A phenylalanine on one of the target's helices offers a binder an aromatic surface to cover, in a site where leucines lie among glutamates. The target is a YjgF-like protein from Agaricales, and the binder is an 85-residue minibinder. Nothing here is measured in the laboratory: structures and binding effects alike are computed predictions.

Target sequence: MSTTPTQRHKTSNPYEDKFGYSRAVRKGPFIFVSGTTSIDTSSSSSSSGGTGKVLHPKSAYEQTLVIFSEIVLAIEALGGTKADVVRLRMFVKEEKDGEGVSRALKEFFGSVAPAATMVFGLGFVNPDMKVEIEADAVVL

Starting binder: EEKIKFSKSGGDKAFIFRDLDTDDLIIIWLKKNKVYLFQLPAKEDKGSSKIYTGDAKKAKVEIDEKKKKVKVYLKGKEFIFKIKN

The predicted pose of the binder on its target:
């Protein structure tokens, strides 16, 4: 038995170190994944401190699938799996983007069926961003 | 026929499609040092999703969007997909 030290997963996203947050954090059975967007992390090395290049900038559906895959990779880095996801909060720029996000949710997580919230009317730092998603997982 | 090739000097890329034969959702991540292949079943059940990870230096990804064919060589395995529209 060990204490329940906090485990942290960081990526190449430079904002994690700059602003002092992690891609995901695990304490005991609980994994929390920071708000994630569809970005090319290799381009986030820009000298202006701008956001990285948005992958699939014209499709909320595809951005959401990218985001979900990143979330699952972060969870796996901390010993969880896709099946351990219990909660998604999806922050969507415009109501018209909601259909694509909902379709991606069904297709990617339909077998898991996590608790989910979708909120519209949000502004993002990069105008090409349509979706940002945070997730919680519980590993038993 | 090669229309899109994996590029080490390019940024991260994520290719998303459905496999014509299985209707699985396929996501291929090309990152600087890693390639990930997500294979997500069309049917809603547990335990069917697969994620394969490999070293980008050893992996090969060939995507021919015109012919609707994808080949992935990852960790000594070959995956062949046909892109569904």

That phenylalanine is the target's Phe108. The binder lays a β-sheet across it and the target's Leu65 and Leu73, while the binder's Arg18 and Lys31 form salt bridges with the target's Glu107 and Glu70. Every mutation below is in the binder, and each step is compared with the best design so far.

The first step, D12F+I27N+F38Y+L40P, sharply decreases predicted affinity. In the starting binder, Ile27, Phe38 and Leu40 all touch the target's Phe108. Asparagine brings polarity to this greasy patch and proline can disrupt a strand, but the variant has no reliable placement in which to check either idea.

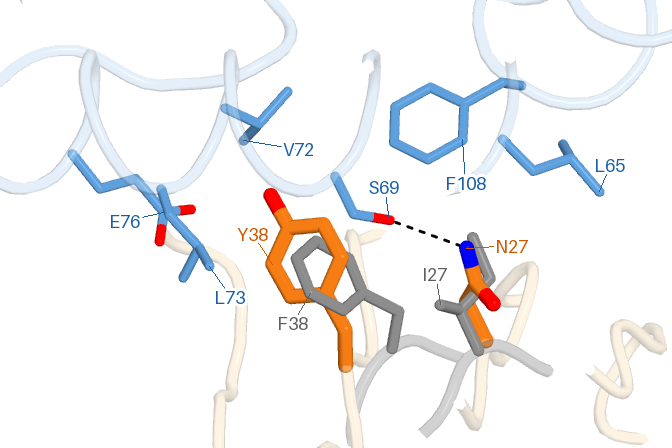
F38Y and I27N near the target's Leu65, Leu73 and Phe108, with old side chains gray, new ones orange and target residues blue. Dashes in these pictures mark polar contacts in a single prediction; the text counts only contacts that most of the models share.

I27L+F38Y+E44D is predicted to bind far more weakly, and its position on the target is uncertain. These substitutions look mild, yet leucine branches differently from isoleucine, and tyrosine adds a hydroxyl to a ring lying against the target's Ser69, Leu73 and Phe108. The fit may leave little room for either.

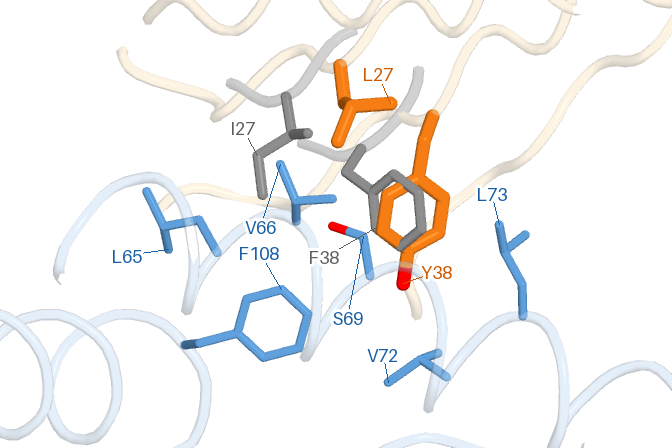
F38Y and I27L with the target's Leu65, Ser69, Leu73 and Phe108.

With I16Y+Y36M+F38Q+E44R, the modelled interaction gets much weaker and no dependable complex emerges. The binder's Tyr36 and Phe38 both cover the target's Leu73, so exchanging their rings for flexible chains, one of them polar, plausibly costs hydrophobic contact.

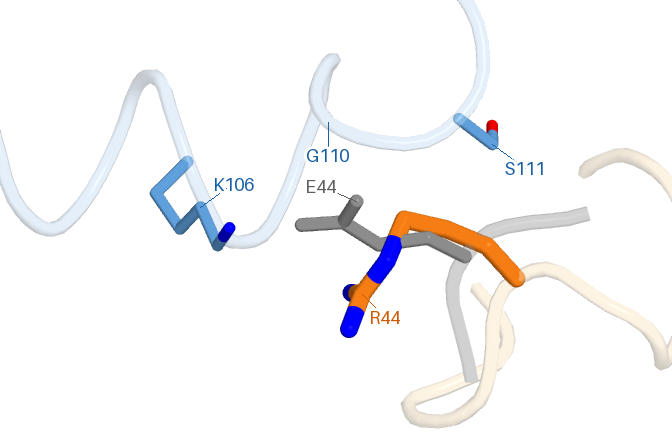
E44R, laid onto the earlier design's pose, beside the target's Lys106, Gly110 and Ser111.

D12N+I27F+L40I+E44D is also predicted to bind much worse. Asn12 removes a negative charge near the target's Asp40, which seems sensible, whereas Phe27 puts a bulky ring where isoleucine meets the target's Leu65 and Phe108. Crowding is possible, though the pose is too uncertain to show it.

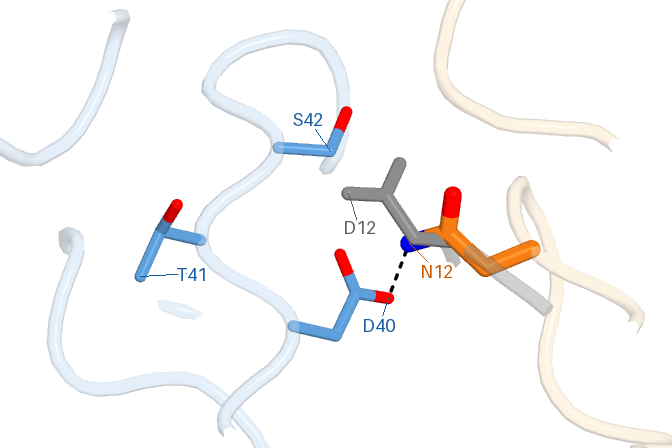
D12N next to the target's Asp40, Thr41 and Ser42.

Predicted affinity falls steeply for D12S+I16Q+R18Y+L40F, which finds no convincing placement. Tyrosine cannot reproduce Arg18's salt bridge to the target's Glu107, and glutamine is a polar substitute for Ile16 against the target's Glu62 and Leu65. Either could contribute.

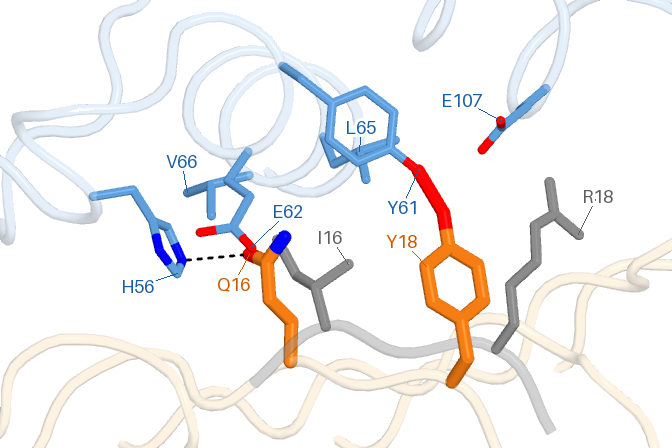
I16Q and R18Y with the target's Glu62, Leu65 and Glu107.

D12G+L25M+L40V+E44F makes the modelled interaction far weaker, again without a trustworthy pose. The binder's Leu25 rests on the target's Leu65, and its Leu40 on Phe108. A floppier methionine and a shorter valine might loosen those contacts, while Phe44 replaces a charged loop residue beside the target's Ser111.

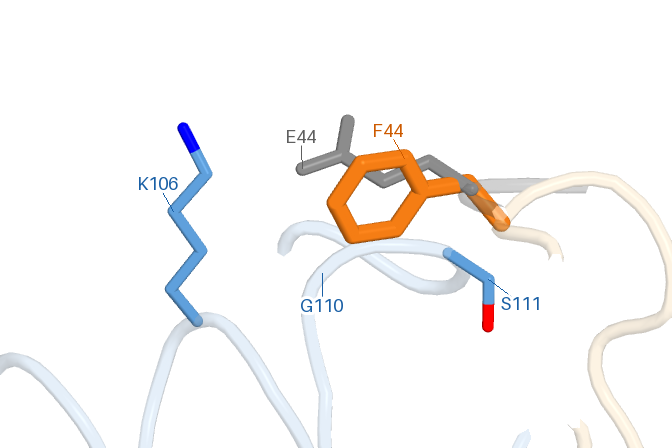
E44F near the target's Lys106, Gly110 and Ser111.

Next, I16Y+R18H+Y36I+E44N is predicted to bind much more weakly. Histidine is shorter than arginine and mostly uncharged, so it is an unlikely partner for the target's Glu107. Tyr16 also adds bulk beside the target's Leu65. With the docking unresolved, these remain guesses.

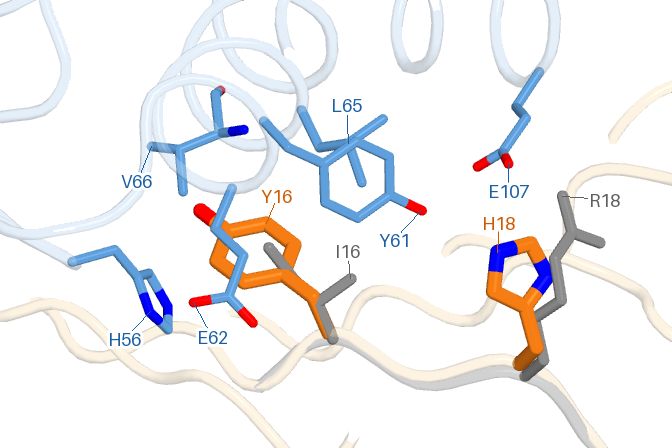
I16Y and R18H, laid onto the earlier design's pose, with the target's Glu62, Leu65 and Glu107.

E1K+G11P+F38Y brings a large decrease in predicted affinity and no credible placement. The binder's Glu1 has no lasting contact and Gly11 only grazes the target, so suspicion falls on Tyr38, now present in several poorly faring variants. Still, proline could reshape the loop at position 11.

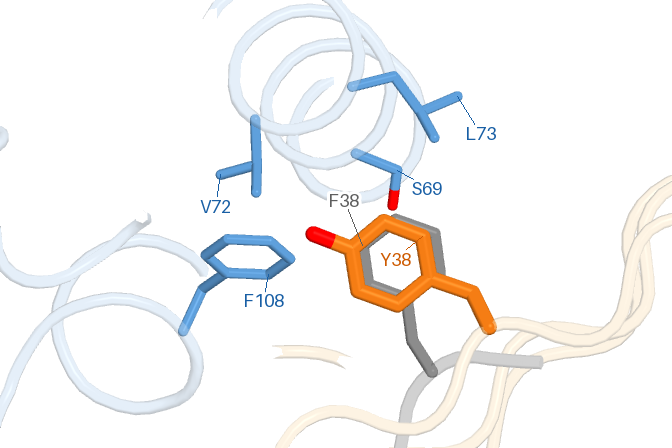
F38Y among the target's Ser69, Val72, Leu73 and Phe108.

G10K+D12K+W29L is predicted to bind more tightly and becomes the best design so far. Trp29 lay against the target's Leu55, Val66 and Glu70 and hydrogen-bonded to Ser69, whereas Leu29 only brushes Ser69, Glu70 and Leu73. Lys12 gives up Asp12's contacts with the target's Asp40, but also ends their like-charge pairing. The binder's Lys10 skims the target's His56, and its Lys13 now reaches Leu55. Added positive charge may suit this acidic surface, though the contacts alone do not explain the gain.

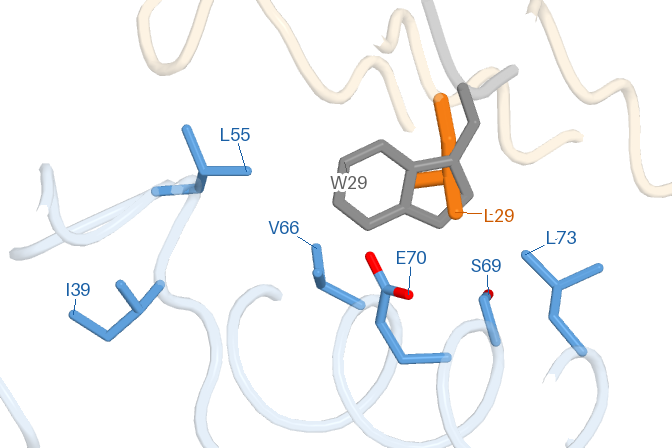
W29L with the target's Leu55, Val66, Ser69, Glu70 and Leu73.

On this new background, K10F+L29F+E44M+I51R is predicted to bind far worse, with an uncertain pose. It removes a newly added lysine, returns a ring to position 29 and replaces Glu44, which here hydrogen-bonds to the backbone of the target's Ser111. Their effects cannot be separated.

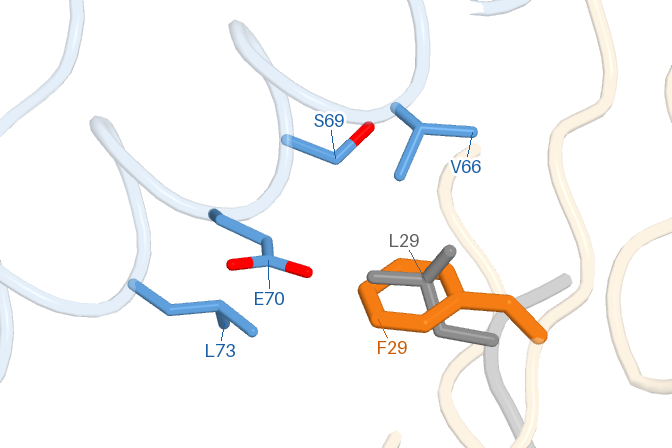
L29F beside the target's Val66, Ser69, Glu70 and Leu73.

The modelled interaction weakens greatly with I27L+L29A+K32R+L40A, and the binder has no well-defined placement. Alanine offers just a methyl group where the binder's Leu40 reached the target's Phe108. Along with the reshaped position 27 and trimmed position 29, that probably leaves gaps.

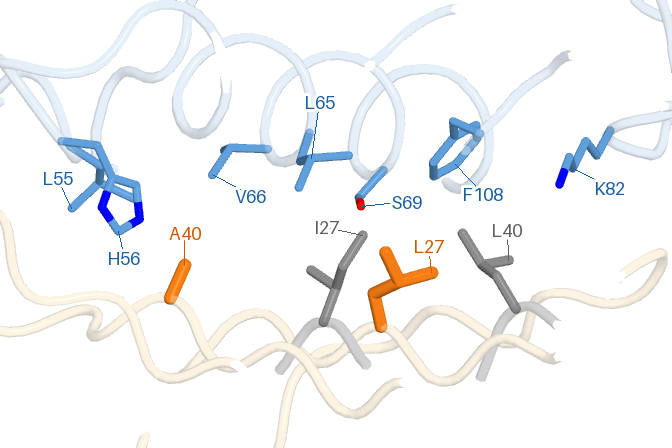
I27L and L40A with the target's Leu65, Ser69 and Phe108.

R18K+I51K+G54S+K60E leaves predicted affinity about the same, so it is not kept. Lys18 preserves the salt bridge to the target's Glu107. Where Ile51 made only glancing contact, Lys51 lies along the target's Leu73 and pairs with Glu76. However, the binder's Phe38 loses touch with Phe108, perhaps offsetting that gain. Positions 54 and 60 make no lasting contact.

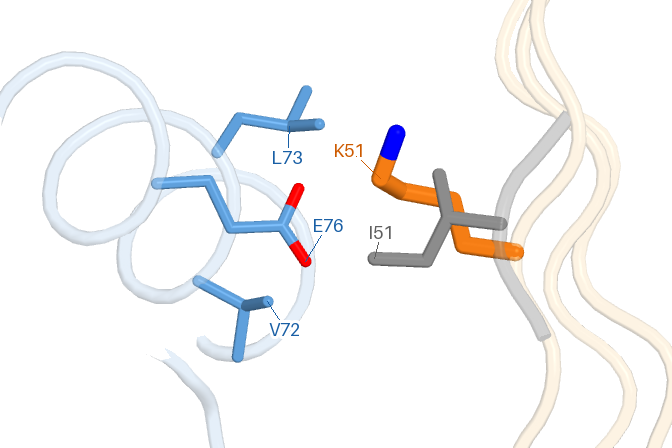
I51K near the target's Val72, Leu73 and Glu76.

For R18Y+I27Y+L30N+I51V, predicted affinity decreases markedly and the complex cannot be modelled with confidence. Tyr18 forfeits the charge that pairs with the target's Glu107, and Tyr27 brings a large, polar-tipped ring to Leu65 and Phe108. Both are plausible causes.

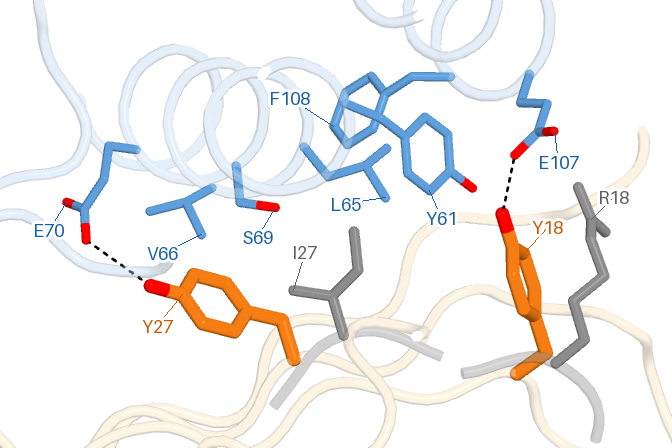
I27Y and R18Y with the target's Leu65, Glu107 and Phe108.

K32P+L40I+A42K+S49D increases predicted affinity, and all four mutations join the best design so far. Ser49 hydrogen-bonded to the target's Lys82, and Asp49 now forms a salt bridge there, an attractive explanation that no variant isolates. Ile40 maintains contact with the target's Phe108, while the binder's Pro32 and Lys42 make little or none. The binder's Lys12 also settles against the target's Asp40, with hydrogen bonds involving that residue and the backbone of Ile39, although its Lys13 leaves Leu55.

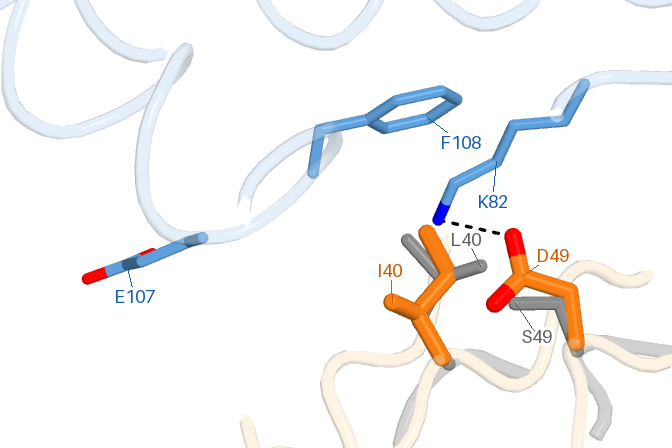
L40I and S49D with the target's Lys82, Glu107 and Phe108.

K12I+E44P+I51K is predicted to bind about equally well and is set aside. Ile12 keeps the backbone hydrogen bond to the target's Asp40, but loses Lys12's bond to Ile39 and its salt bridge to Glu70. The binder's Leu29 also slips off Glu70, while Pro44 still touches the target's Ser111. Lys51 again pairs with the target's Glu76, possibly balancing the losses.

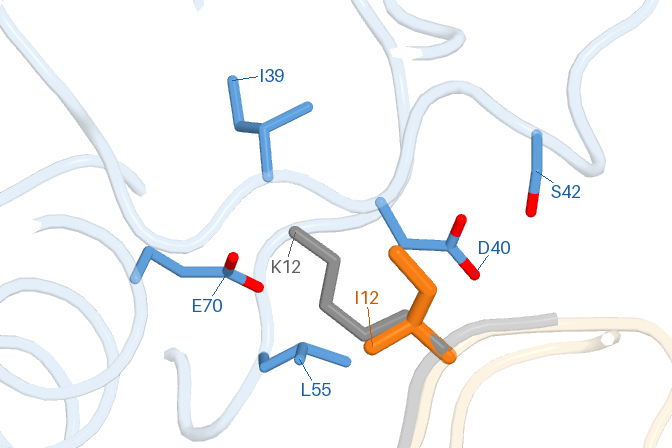
K12I with the target's Ile39, Asp40, Leu55 and Glu70.

R18L+K31S+E44K is predicted to bind far more weakly and is dropped. Leu18 and Ser31 lose the salt bridges to the target's Glu107 and Glu70, and Lys44 scarcely reaches Ser111. The binder's Lys12 and Leu29 shed contacts too. The missing charge pairs are the likeliest cause, though their shares are unknown.

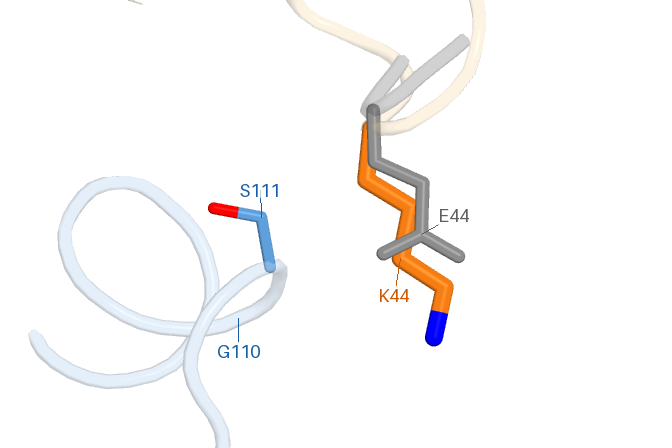
E44K beside the target's Gly110 and Ser111.

The best design overall therefore carries G10K+D12K+W29L and K32P+L40I+A42K+S49D. It is predicted to bind far better than the starting binder, with a confidently modelled interface.

Final binder: EEKIKFSKSKGKKAFIFRDLDTDDLIIILLKPNKVYLFQIPKKEDKGSDKIYTGDAKKAKVEIDEKKKKVKVYLKGKEFIFKIKN

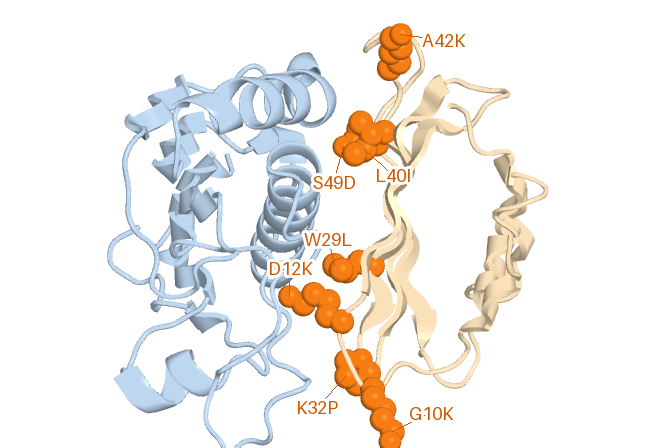
The whole final complex, with the target pale blue, the binder pale orange and side chains that differ from the start as orange spheres.

For this target, the predictions favor a hydrophobic sheet edged with complementary charges. The binder's Ile16, Leu25 and Ile27 cover the target's Leu65, its Tyr36 and Phe38 cover Leu73, and Ile27 with leucine or isoleucine at position 40 covers Phe108. Leucine at position 29 appears sufficient beside the target's Glu70.

Around that core, they favor arginine or lysine at binder position 18 for the target's Glu107, lysine at 31 for Glu70, and aspartate at 49 for Lys82. Near the target's Asp40, binder position 12 accommodates lysine or isoleucine in place of aspartate. Lysine at 51 can reach the target's Glu76, but brings no net predicted gain in the combinations tried.

The changes to avoid are removing the positive charges at binder positions 18 and 31, shrinking position 40, and altering the shape or polarity of the core, even by I27L or F38Y. Because mutations always come in groups here, these are patterns across predictions, and no single residue's effect is established.